Mutating a minibinder against a nitroreductase

The target was a nitroreductase from Eggerthellaceae, possibly a single domain of the protein.

Target sequence: MTEATESKTFLEMTRDRWSVRRFSDQQISAEHMDRILEAGRNAPSACNYQPQRILVLQSDEAIATVRGVTGWAFNAPTVLLVCSDLTESWKNPDGCDSAEVDATIALDHMMMEAWECGVGSTWVRGFDERVMRKAFNVPDTWKIVALMPMGYPSEQARPSRWHFKRKSNEDLYRFL

Starting binder sequence: MSDYDFSEEMFERMRAQLAEAGATKADFDGVDPDSEDNHFDGVDPDVFEVTAHMASLYGLSSDEAYAFLKETKRRL

The two are predicted to dock like this:
Amino acid sequence: MTEATESKTFLEMTRDRWSVRRFSDQQISAEHMDRILEAGRNAPSACNYQPQRILVLQSDEAIATVRGVTGWAFNAPTVLLVCSDLTESWKNPDGCDSAEVDATIALDHMMMEAWECGVGSTWVRGFDERVMRKAFNVPDTWKIVALMPMGYPSEQARPSRWHFKRKSNEDLYRFL
Amino acid sequence: MSDYDFSEEMFERMRAQLAEAGATKADFDGVDPDSEDNHFDGVDPDVFEVTAHMASLYGLSSDEAYAFLKETKRRL
């Protein structure tokens, strides 16, 4: 056993991961991408309806298009455009729709597996949705949930100092 | 494209939050206020976080947020 091959627990990864916003131009390997995609496919969803619909944007044209819509892409070599199909999602009789929740869970699974592979990421919700929808011909029945720029961190990437400021358990949880 | 009219109150709040974050003038080296750039590619993580917070407070688009960041640097 060597320290270089010992895997981290999930809890350790939740402590260690941070939002990467500076990326190398090296593309994510096919092996790592396959793992990331599998993690998203394995995510739970309401009634197992799996409404997530994710565009994996990697071509020069697709990346240039994203950069024309938002300044928050951070020169990432890959961007996930995360959508949810509103026609396939579970709906609560009281009007709630699980579409965004289910797609968010799938994206979070992908984010954590990406980190395990050494692939950094950040979540972006700041973009003109109408322009993004037109740019990628996103069907009207899909809700756009988020973008996730991702790639290997550059040598200059570091976490924000704010990343380490965590609210207390007493702030976040109440036992009843 | 949004209106880039920023108030003095916004800059005063920005400066206070940058000071709280411990940001220095060198942390703005990745920002060229004279370029036509509107992308956050090389922005320091702490400067980015403060800028994103300001964007949320004042409802700024990414273009507006970057313009605000450039003007902040000019005023350093």

All structures here were computed rather than measured, so every effect on binding should be read as a prediction.

The first round made the binder mutations Asn38→Gln/Glu49→Asp, and predicted binding was essentially unchanged. Position 38 only grazed the target's Gly71 with either amide. Glu49 had formed a salt bridge with target Arg21 and rested against target Ser160 and Trp162. The shorter aspartate kept the bridge and the tryptophan contact and hydrogen-bonded to Ser160, suggesting that either acid could serve. The starting design remained the reference, the best design so far and the basis for the next mutations.

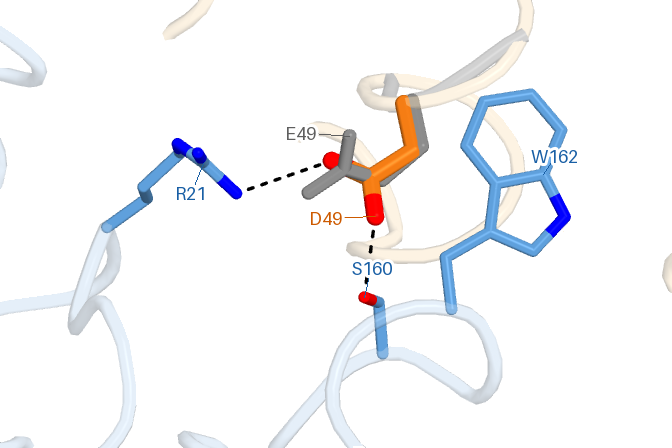
Binder Glu49→Asp beside target Arg21, Ser160 and Trp162, with the old side chain in gray, the new one in orange and target residues in blue. The close-ups each come from a single predicted structure, whose polar contacts are dashed; the text counts only contacts that most of the models share.

Round two tried Asp41→Asn/Asp46→Gln, and predicted affinity fell. In the reference, the binder's Asp41 made a salt bridge with target Arg67, while its Asp46 paired with target Arg158 and Arg161. The variant could not be placed reliably on the target, so its contacts were unknown. Amides can hydrogen-bond but carry no charge, which made lost attraction to the arginines a likely cause, though neither mutation could be blamed alone.

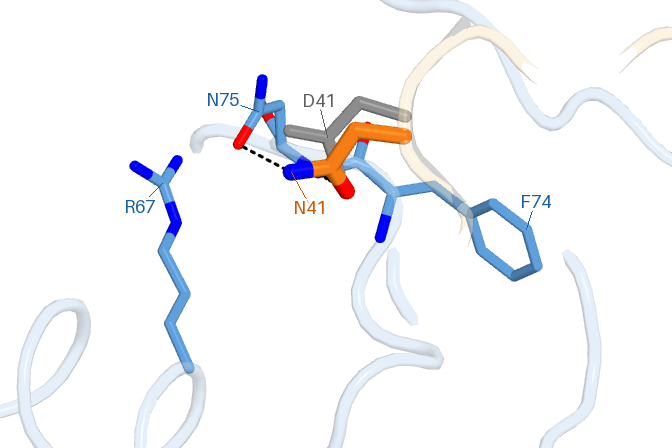
Binder Asp41→Asn with target Arg67, Phe74 and Asn75.

In round three, Pro45→Ala in the binder's third helix was predicted to be neutral. Alanine lay against target Arg158 and Ser160 just as proline had, so the ring seemed dispensable there. The reference kept its proline.

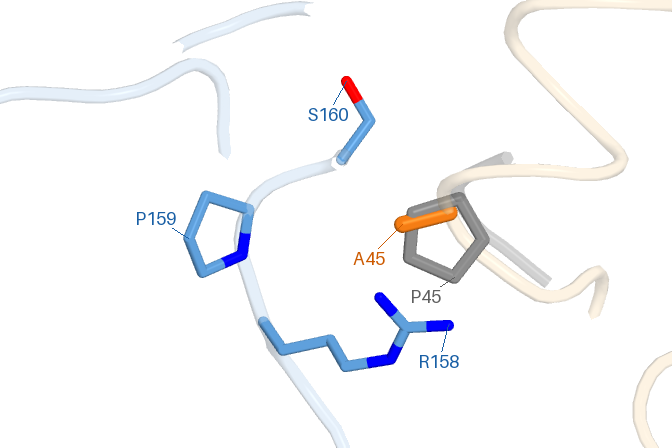
Binder Pro45→Ala with target Arg158, Pro159 and Ser160.

The variant in round four, Asp41→Trp/Glu49→Leu, was predicted to bind more weakly. Tryptophan still touched target Arg67, Phe74 and Asn75, and leucine still met target Ser160, but the salt bridges to Arg67 and Arg21 were gone. The binder's nearby His39 also lost its hold on target Arg67 and Gly71. Taken together, the hydrophobic replacements apparently could not make up for the charge pairs.

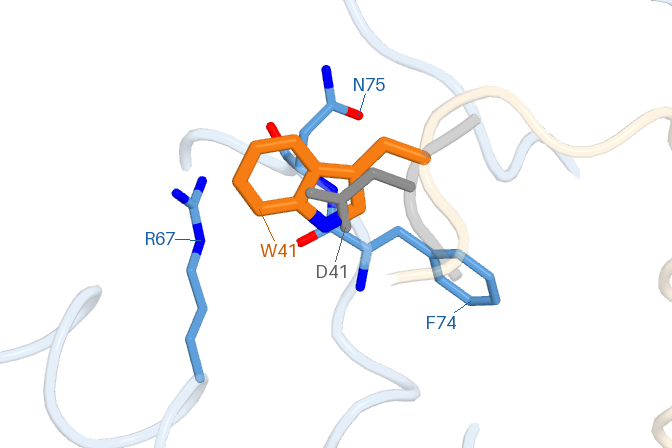
Binder Asp41→Trp with target Arg67, Phe74 and Asn75.

Round five introduced Tyr66→Lys in the binder's fourth helix and left predicted binding about the same. Neither residue made a lasting contact with the target, which probably explained the tolerance for such different chemistry. The mutation was not kept.

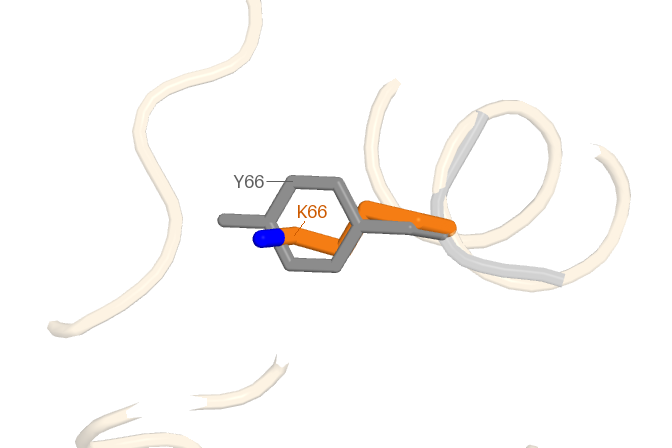
Binder Tyr66→Lys, with no target residue near enough to draw.

With Asp46→Lys/Ser62→Tyr in round six, predicted affinity fell sharply, and no dependable bound arrangement emerged. Lysine put a positive charge where the binder's Asp46 had paired with target Arg158 and Arg161. Tyrosine added a large ring where the small Ser62, in the fourth helix, had hydrogen-bonded to the backbone of target Gly71 and touched target Trp72. Repulsion, crowding or both could have been responsible.

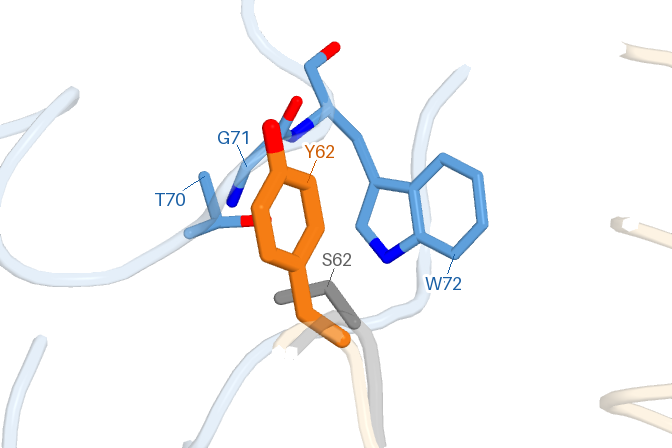
Binder Ser62→Tyr, overlaid on the reference's pose, with target Thr70, Gly71 and Trp72.

Round seven combined Pro45→Met/Ser62→Ala and was predicted to be strongly deleterious. The model of the complex was too uncertain to reveal new contacts. Methionine may have been too long for the spot beside target Arg158 and Ser160 that had accepted alanine, while alanine at binder position 62 lacked a hydroxyl to offer target Gly71. The two effects could not be separated.

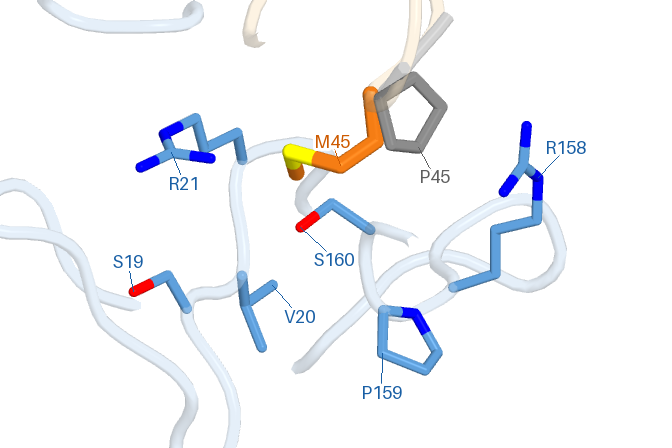
Binder Pro45→Met with nearby target residues, including Arg21, Arg158, Pro159 and Ser160.

In round eight, His39→Tyr in the binder's loop reduced predicted binding. Histidine had hydrogen-bonded to the backbone of target Arg67 and nestled against both that residue and Gly71. Tyrosine retained only the packing with Arg67, perhaps because its hydroxyl sat too far out to reach the same backbone.

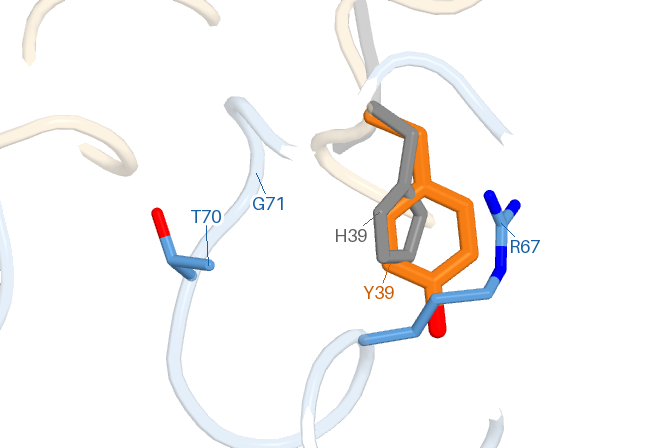
Binder His39→Tyr with target Arg67, Thr70 and Gly71.

Round nine tested His39→Phe, which was also predicted to bind more weakly. Like tyrosine, phenylalanine leaned on target Arg67 but gave up the backbone hydrogen bond and the Gly71 contact. This suggested that histidine's value lay more in a well-placed polar group than in being aromatic.

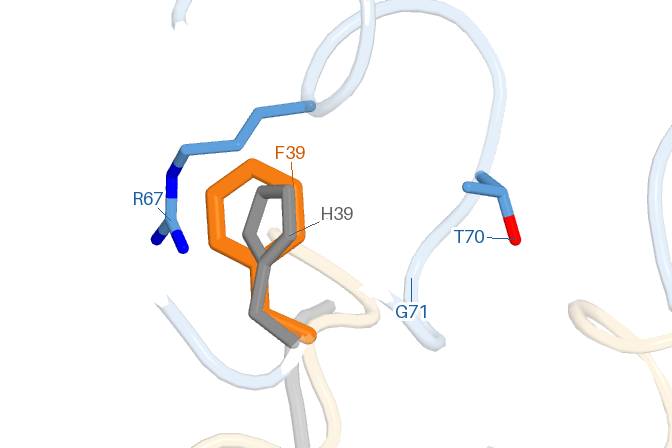
Binder His39→Phe with target Arg67, Thr70 and Gly71.

Round ten brought Asp63→Phe to the binder's fourth helix, and predicted affinity rose. Aspartate had made no consistent contact, whereas phenylalanine lay across target Gly68, Val69, Thr70 and Gly71, and the binder's neighboring Ser62 gained packing against Gly71. Glycines leave the backbone exposed, so this stretch plausibly offered a good surface for a flat ring. The variant became the reference.

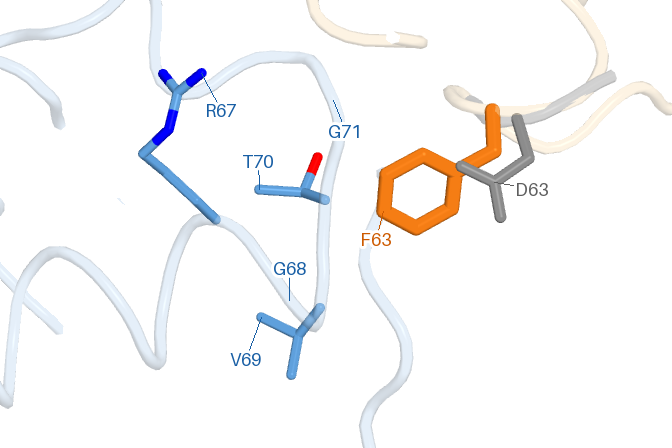
Binder Asp63→Phe with the target stretch from Arg67 to Gly71.

In round eleven, His39→Gln was predicted to be beneficial. Glutamine preserved the bond to target Arg67's backbone and the packing with Arg67 and Gly71. It dropped histidine's additional bond to the Arg67 side chain but reached the backbone of target Thr70. A flexible amide seemed to suit these backbone groups better than any of the rings tried. The gain came even though binder Gly42 lost a backbone hydrogen bond to target Arg22 and binder Val50 lost contact with target Trp162. Gln39 joined Phe63 in the reference.

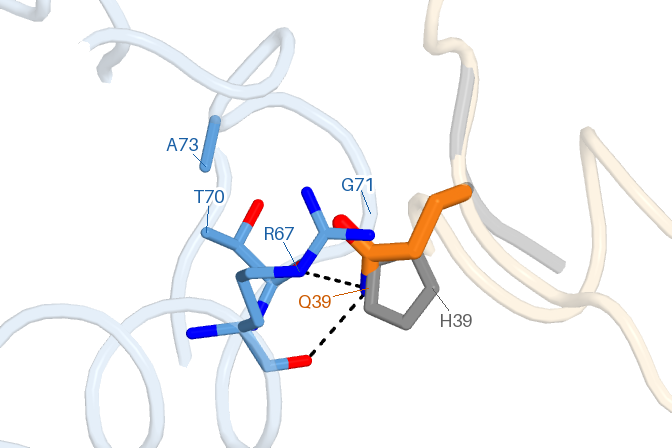
Binder His39→Gln with target Arg67, Thr70, Gly71 and Ala73.

Round twelve made the loop mutations Gln39→Tyr/Gly42→Asn, and predicted binding was greatly reduced. Tyrosine again only rested on target Arg67, forfeiting the backbone bonds to Arg67 and Thr70 and the contact with Gly71. Asn42 made a backbone hydrogen bond to target Arg22, which glycine had merely brushed, but binder Asp41 slipped off target Phe74. The losses at position 39 echoed round eight, although replacing a flexible glycine may have added to the cost.

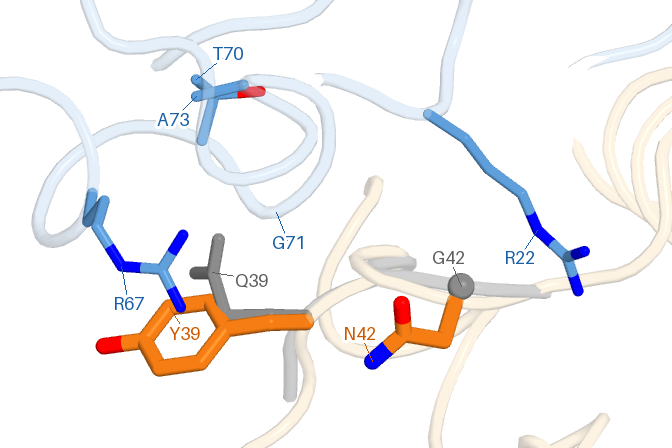
Binder Gln39→Tyr/Gly42→Asn with target Arg22, Arg67, Thr70, Gly71 and Ala73.

Asp41→Ser, in round thirteen, made predicted affinity fall steeply. Serine still sat against target Phe74 and Asn75, but lost the salt bridge with Arg67 and the hydrogen bond to Asn75's backbone. A restored bond between binder Gly42 and target Arg22 did not compensate. As a lone mutation, this was the clearest sign that the carboxylate at position 41 mattered, and it agreed with rounds two and four.

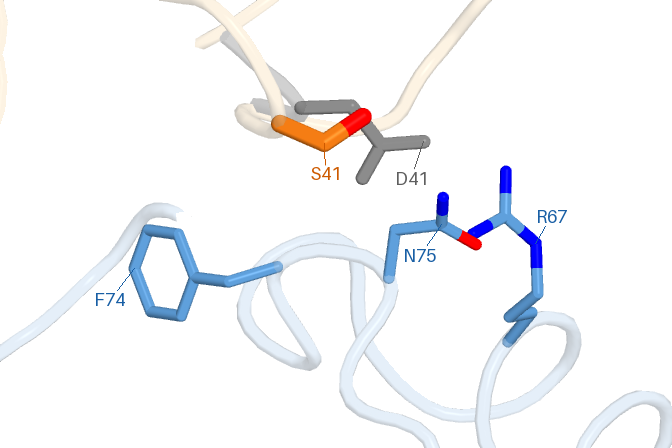
Binder Asp41→Ser with target Arg67, Phe74 and Asn75.

Round fourteen paired Ala21→Val/His53→Arg, in the binder's first and third helices, and the variant was predicted to bind more tightly. In the reference, Ala21 had made a backbone hydrogen bond to target Arg161, and His53 had no stable partner. Both new side chains settled against target Trp162, as did the binder's Val50. Binder Pro45 also gained contact with target Pro159, and binder Asp46 a hydrogen bond to target Ser160. Fuller enclosure of the tryptophan by branched valine and long arginine was a plausible explanation, though neither was tested alone. Both were carried forward.

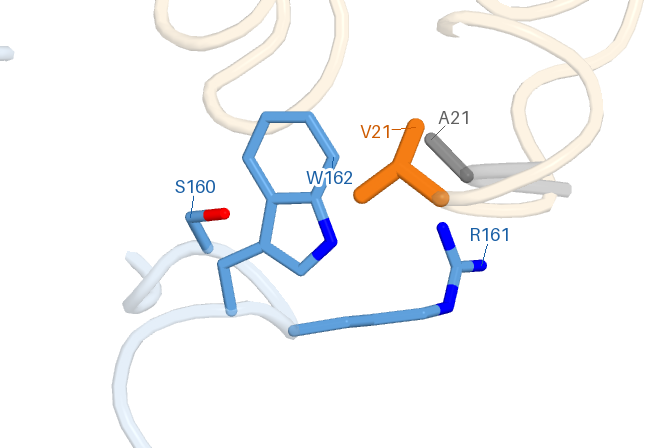
Binder Ala21→Val with target Ser160, Arg161 and Trp162.

In round fifteen, Ser61→Thr was predicted to be neutral. This binder loop position had no persistent contact with the target before or after the conservative swap, and the reference stayed as it was.

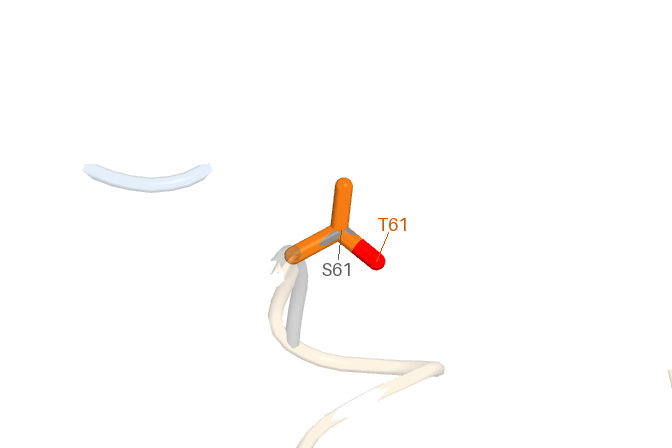
Binder Ser61→Thr, with no target residue close enough to show.

Round sixteen tried Arg15→Met/Ala26→Glu in the binder's first and second helices, and predicted binding was about unchanged. Neither position engaged the target steadily in either form. Binder Ser62 lost its packing against target Gly71, for reasons the contacts did not reveal, and the mutations were not retained.

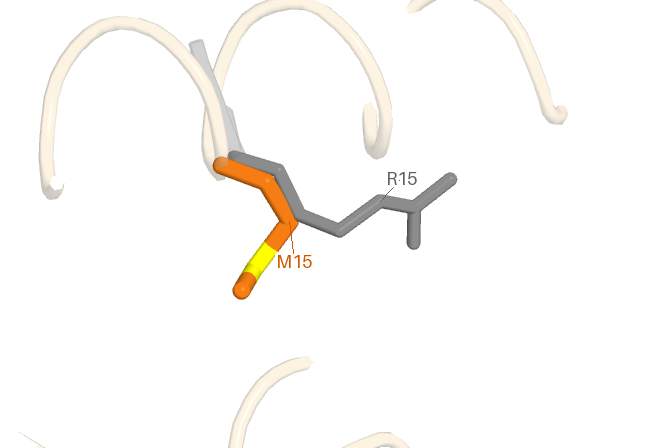
Binder Arg15→Met, with no target residue within drawing range.

The best design overall was the reference from round fourteen, carrying Ala21→Val/His39→Gln/His53→Arg/Asp63→Phe. It was predicted to bind much more tightly than the starting design, and its interface was modeled with confidence.

Final binder sequence: MSDYDFSEEMFERMRAQLAEVGATKADFDGVDPDSEDNQFDGVDPDVFEVTARMASLYGLSSFEAYAFLKETKRRL

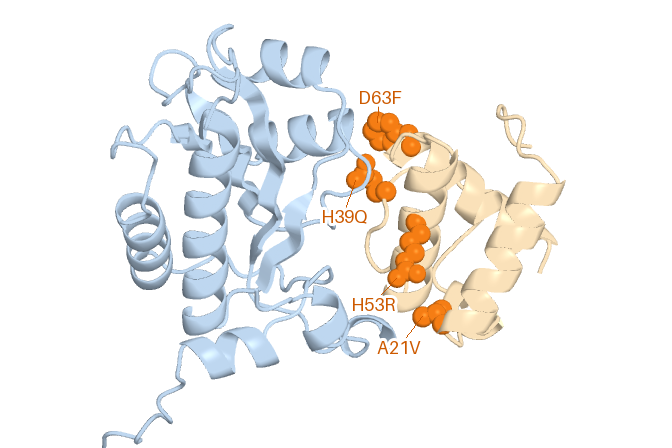
The whole final complex, with the target in pale blue, the binder in pale orange and side chains that differ from the start as orange spheres.

The predictions favored a binder that met this target's arginines with acids: Asp41 for target Arg67, Asp44 and Asp46 for target Arg158, Asp46 also for target Arg161, and glutamate or aspartate at position 49 for target Arg21. The evidence was most direct for Asp41. Along the target's backbone from Arg67 to Gly71, they favored a flexible hydrogen-bonding glutamine at binder position 39 and a flat phenylalanine at 63, with the small, polar Ser62 alongside. Around target Trp162, they favored packing from the binder's Val21 and Arg53 as a pair, joined by Val50. The binder's Phe40 and Phe48 covered target Trp72 and Phe74, although neither was varied.

The predictions argued against removing the charge at binder position 41 or putting tyrosine or phenylalanine at 39. Less certainly, because the mutations came in pairs, they also argued against losing the acid at 46 or 49, placing a long side chain at 45, or replacing Ser62. Mutations that stayed clear of the target made little difference, while predicted gains came from adding contacts and leaving the salt bridges intact.